# Reading the interface of a minibinder for a DUF1330 protein

The target is a DUF1330 domain-containing protein from a Dehalococcoidia bacterium.

Target sequence: MAAYVLAQGRVEDREKLNQYLAGAGATLAPHNAKVLAFTEDPEVVEGEVPNNRFVLIEFPDVEMARAWYNSDGYAAVRGLRIESTPGTLVILEGMG

Starting minibinder, 83 residues: SRIRRRILRTLRRERRRLKRRIRRVKRNGGSKKAIQRQLIRIFRMRMALFQAVKDDGGDDEELIEEIAEVGLELLDELFEEEN

The site joins a largely helical stretch of the target, R14 to A29, with strand residues V35, F38 and T39 and loop residues P30, E40 and D41. The binder meets it with helices 2 and 3.

All binding outcomes here are predictions, drawn from target-binder structures that are themselves modeled. Each design makes substitutions in the current lead, the best binder so far, and is compared with it. Substitutions arrive together, so their individual effects can only be inferred.

## The contact faces of helices 2 and 3

What does Q36->N + F43->V + F50->H do to the starting binder?

Result: Predicted binding is stronger, and this design becomes the current lead. Binder H50 keeps a ring against target G25 and A26 and adds a hydrogen bond to the A26 backbone. N36 loses a backbone bond to target F38, but binder V43 and I40 now rest against F38. The smaller residue at 43 may let the helix settle differently.

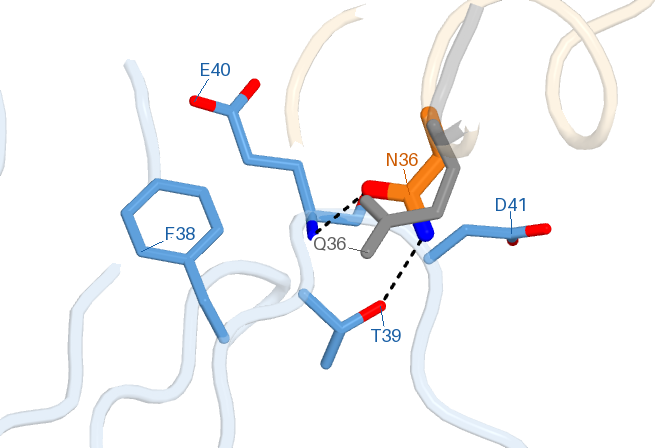
Q36->N near target F38, T39, E40 and D41, with the old side chain gray, the new one orange and target residues blue. The close-ups each come from a single predicted structure, whose polar contacts are dashed; a bond that most other predictions lack is treated as absent in the text.

How does L39->I + D76->N + F79->D fare?

Result: It ranks far lower. Binder position 39 loses target E40, and binder L75 loses its backbone hydrogen bond to target N18. D79 bonds to N18, but that probably cannot replace an aromatic ring against target R14.

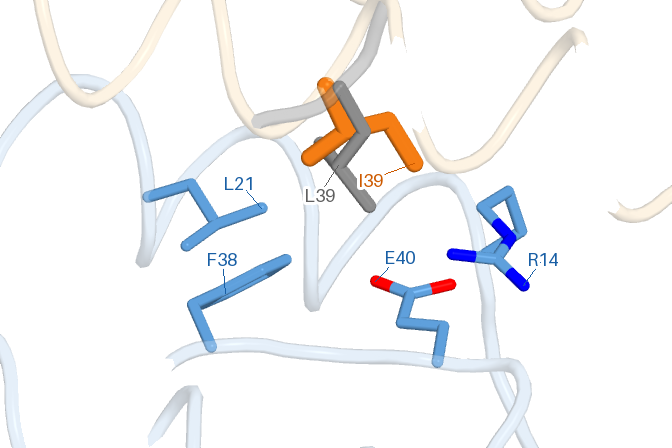
L39->I beside target R14, L21, F38 and E40.

What follows from K32->M + H50->S + L75->I?

Result: Predicted binding is much weaker. Serine only grazes target G25 and A26, which histidine covered, and I75 lacks the backbone bond to target N18. Either loss could matter; M32 retains contact with target D41.

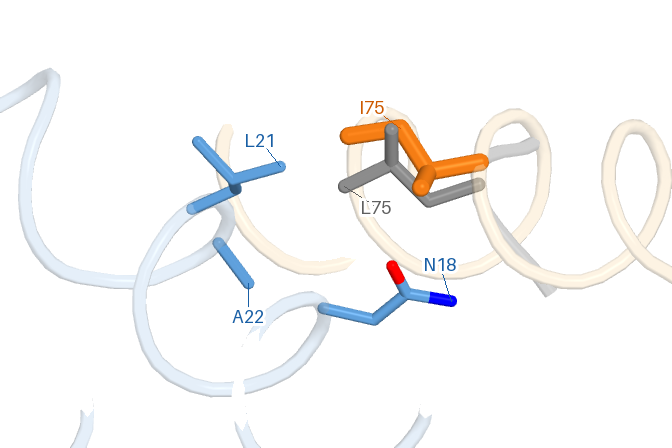
L75->I with target N18, L21 and A22.

Where does K33->R + M47->L + A68->S rank?

Result: About level, so the current lead stays. L47 adds contact with target G25 and S68 bonds to the target A22 backbone, while binder K54 loses its bond to target A29. These changes may offset one another.

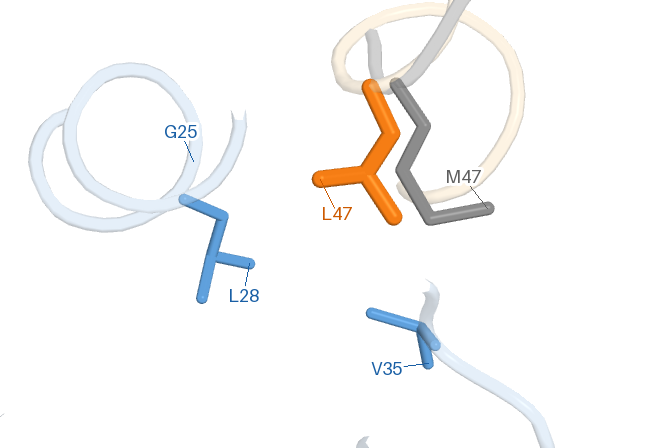
M47->L near target G25, L28 and V35.

## Around target R14 and F38

What is the effect of K33->R + V43->L + F79->Y?

Result: The predicted effect is strongly negative. L43 still meets target F38, and Y79 keeps target R14 while adding a hydrogen bond to target E40. The contacts do not explain the drop.

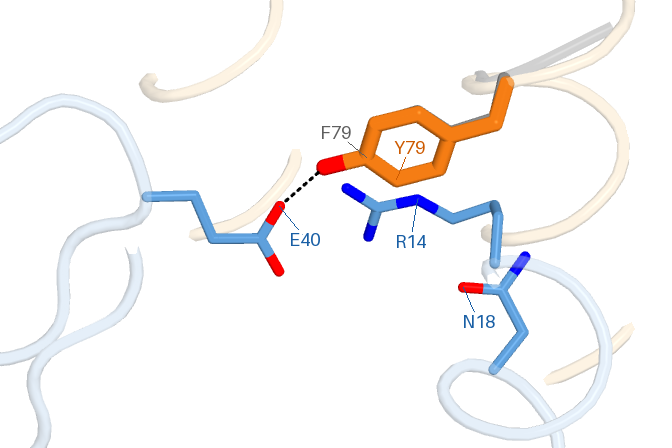
F79->Y among target R14, N18 and E40.

And I40->V + H50->K + F79->Y?

Result: This is expected to be a much weaker binder. K50 loses contact with target G25 and the bond to A26, while Y79 bonds to target R14 and E40. Both designs containing Y79 fall sharply, casting suspicion on tyrosine without isolating it.

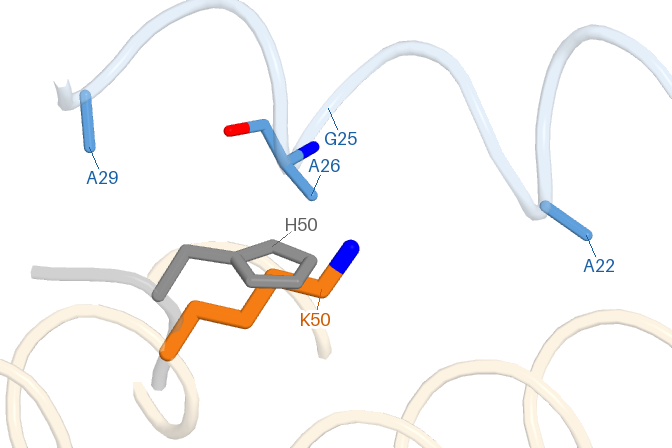
H50->K alongside target A22, G25, A26 and A29.

How does N36->Q + I40->R + K54->Y compare?

Result: It ranks lower. R40 gains a bond to the target F38 backbone, but Q36 drops the bond to target T39, and Y54 gives up those to target A29 and N32. Binder R46 also leaves target A22. The losses may outweigh the gain.

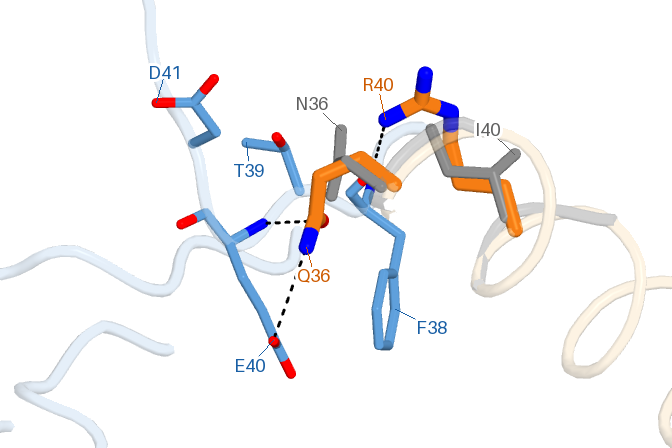
N36->Q and I40->R by target F38, T39, E40 and D41.

## Along the target helix to P30

What happens with K54->V + A68->I + L72->I?

Result: Predicted binding becomes far weaker. V54 makes no lasting contact, I72 loses target N18, and binder H50 loses target G25, although I68 now sits against target A22. All three new side chains branch near the backbone, which may also suit helices poorly.

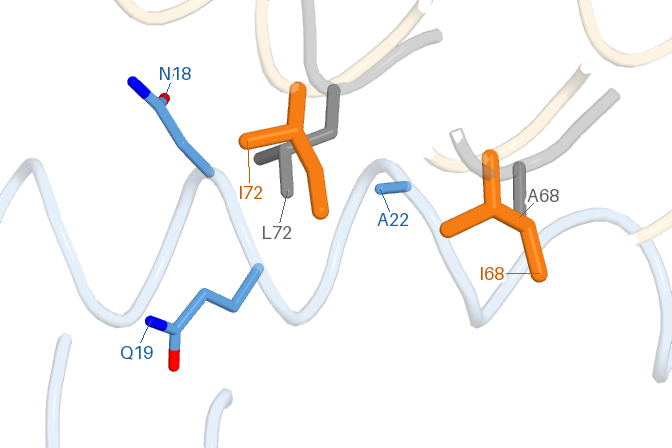
L72->I and A68->I opposite target N18, Q19 and A22.

What comes of I40->Q + R46->L + K54->Q?

Result: The design ranks higher and takes over as the current lead. Q40 hydrogen bonds to the target F38 backbone, Q54 lies against target A29 and P30, and binder M47 gains target G25 and L28. Positions 46 and 54 both surrender hydrogen bonds, suggesting that overall fit matters more than keeping every polar contact.

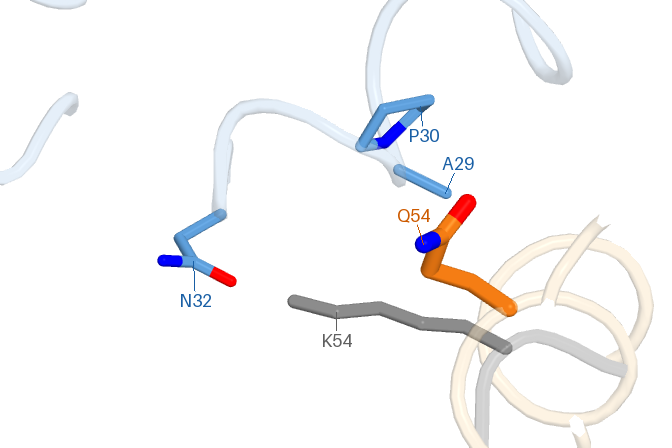
K54->Q near target A29, P30 and N32.

Where does V43->T + Q51->H + Q54->K land?

Result: Far lower in the ranking. Valine nestled against target L21 and F38, whereas the similarly sized but polar threonine merely brushes F38. K54 leaves target A29 and P30, and H51 finds no steady partner. Lost nonpolar contact is a plausible cause.

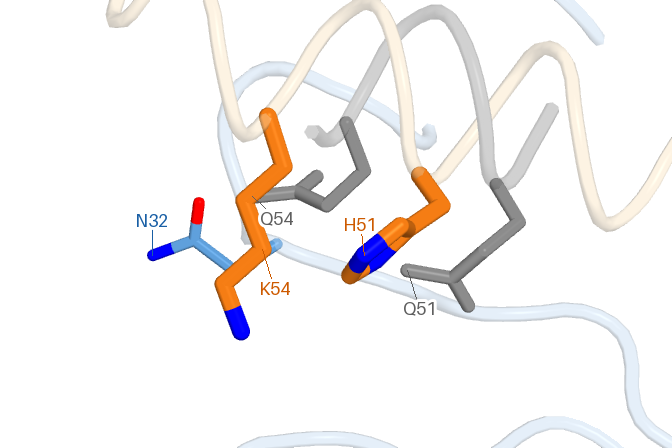
Q54->K and Q51->H near target N32, with the old binder overlaid on the new pose.

## The strand edge and its neighboring helix

How does Q40->W + L75->F + F79->H perform?

Result: The predicted effect is negative. W40 touches target F38 but forfeits the backbone bond. F75 preserves leucine's contacts, and H79 adds bonds to target R14 and N18, apparently without making up the difference.

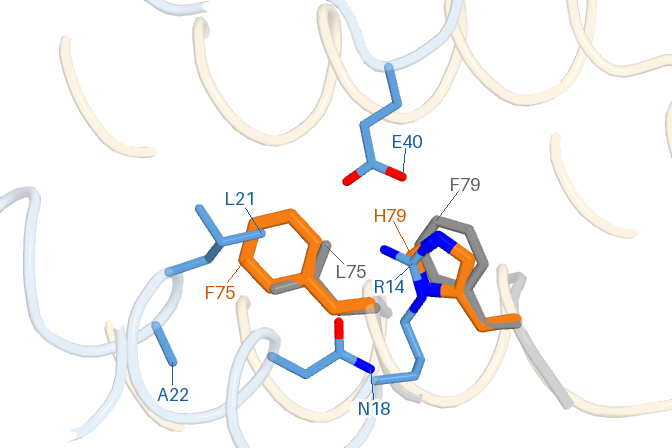
L75->F and F79->H with target R14, N18, L21, A22 and E40.

What about Q40->N + M47->Y + Q54->N?

Result: Predicted binding is essentially unchanged, and the current lead remains. The shorter amides still reach target F38 and A29. Y47 loses target L28 but covers G25 and V35, so this patch seems to accept different large side chains.

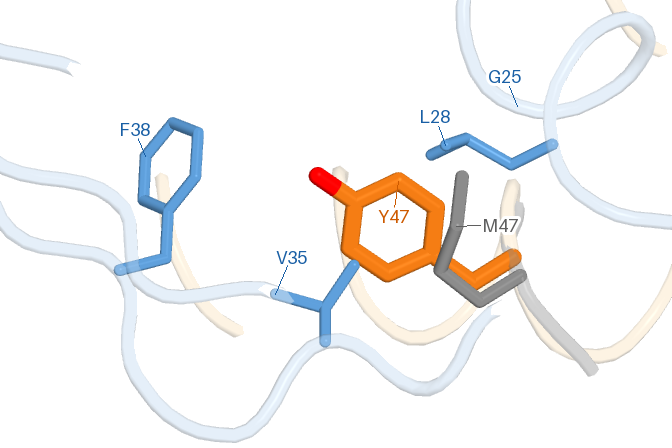
M47->Y among target G25, L28, V35 and F38.

What does K32->Q + L39->R + L72->M bring?

Result: A weaker binder is expected. R39 forms a salt bridge with target E40 but also approaches positively charged target R14, where repulsion may cancel the benefit. Q32 loses target D41, while M72 adds target A22.

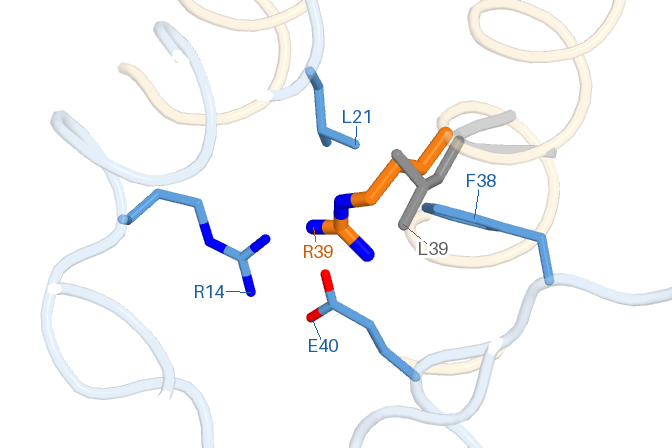
L39->R beside target R14, L21, F38 and E40.

## The borders of the site

How does K33->R + N36->Q + H50->F turn out?

Result: It ranks about the same and is not carried forward. Q36 bonds to target F38, T39 and E40, and F50 covers target G25 and A26 as histidine does. Histidine's earlier bond to A26 is already absent in the current lead, which may explain why either ring serves.

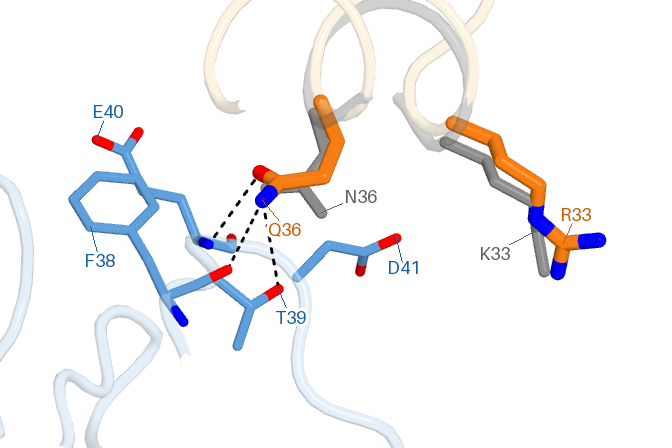
N36->Q and K33->R by target F38, T39, E40 and D41.

What is predicted for Q51->R + A68->V + D76->R?

Result: Little change, so the current lead holds. R51 bonds to the target A33 backbone, V68 meets target A22 and G23, and R76 trades a bond to target N18 for a salt bridge with target E15. Polar contacts at a rim compete with water, perhaps limiting their value.

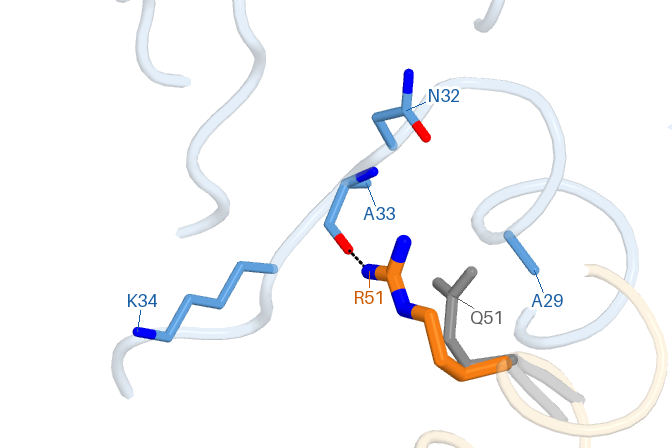
Q51->R near target A29, N32, A33 and K34.

How does K33->E + L39->Y + F79->N affect the design?

Result: Predicted binding is weaker. Y39 bonds to target R14 but loses target E40, and binder M47 slips off target G25. N79 still touches R14, though probably with less surface than phenylalanine offers.

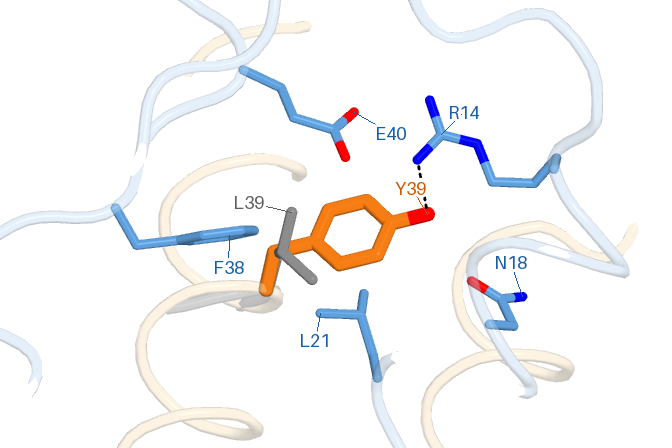
L39->Y with target R14, N18, L21, F38 and E40.

## The whole interface

The best design carries Q36->N + F43->V + F50->H and I40->Q + R46->L + K54->Q. It ranks far higher than the start, and its interface is predicted with confidence.

Final sequence: SRIRRRILRTLRRERRRLKRRIRRVKRNGGSKKAINRQLQRIVRMLMALHQAVQDDGGDDEELIEEIAEVGLELLDELFEEEN

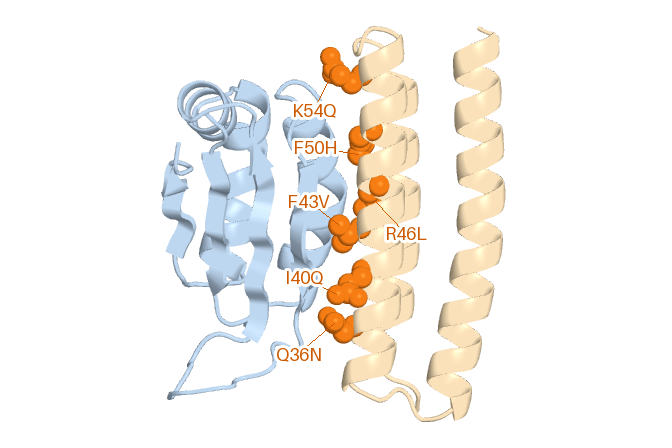
The final complex, with the target pale blue, the binder pale orange and side chains that differ from the start as orange spheres.

Along the target's F38 to D41 edge, the predictions favor amides at binder positions 36 and 40 that bond to the backbone, beside nonpolar L39 and V43 against F38. Over target G25 to P30, they favor a large hydrophobic residue at 47, a ring at 50 and an amide at 54. On helix 3, they favor keeping L72, L75 and F79 against target R14, N18, Q19 and L21.

Binder positions 33, 51, 68 and 76 tolerate some change, and arginine at 46 appears dispensable. Although no substitution is tested alone, the predictions argue against replacing K32, L39, L72, L75 or F79, against threonine or leucine at 43, and against losing the ring at 50. An added hydrogen bond or salt bridge is no assurance of stronger predicted binding.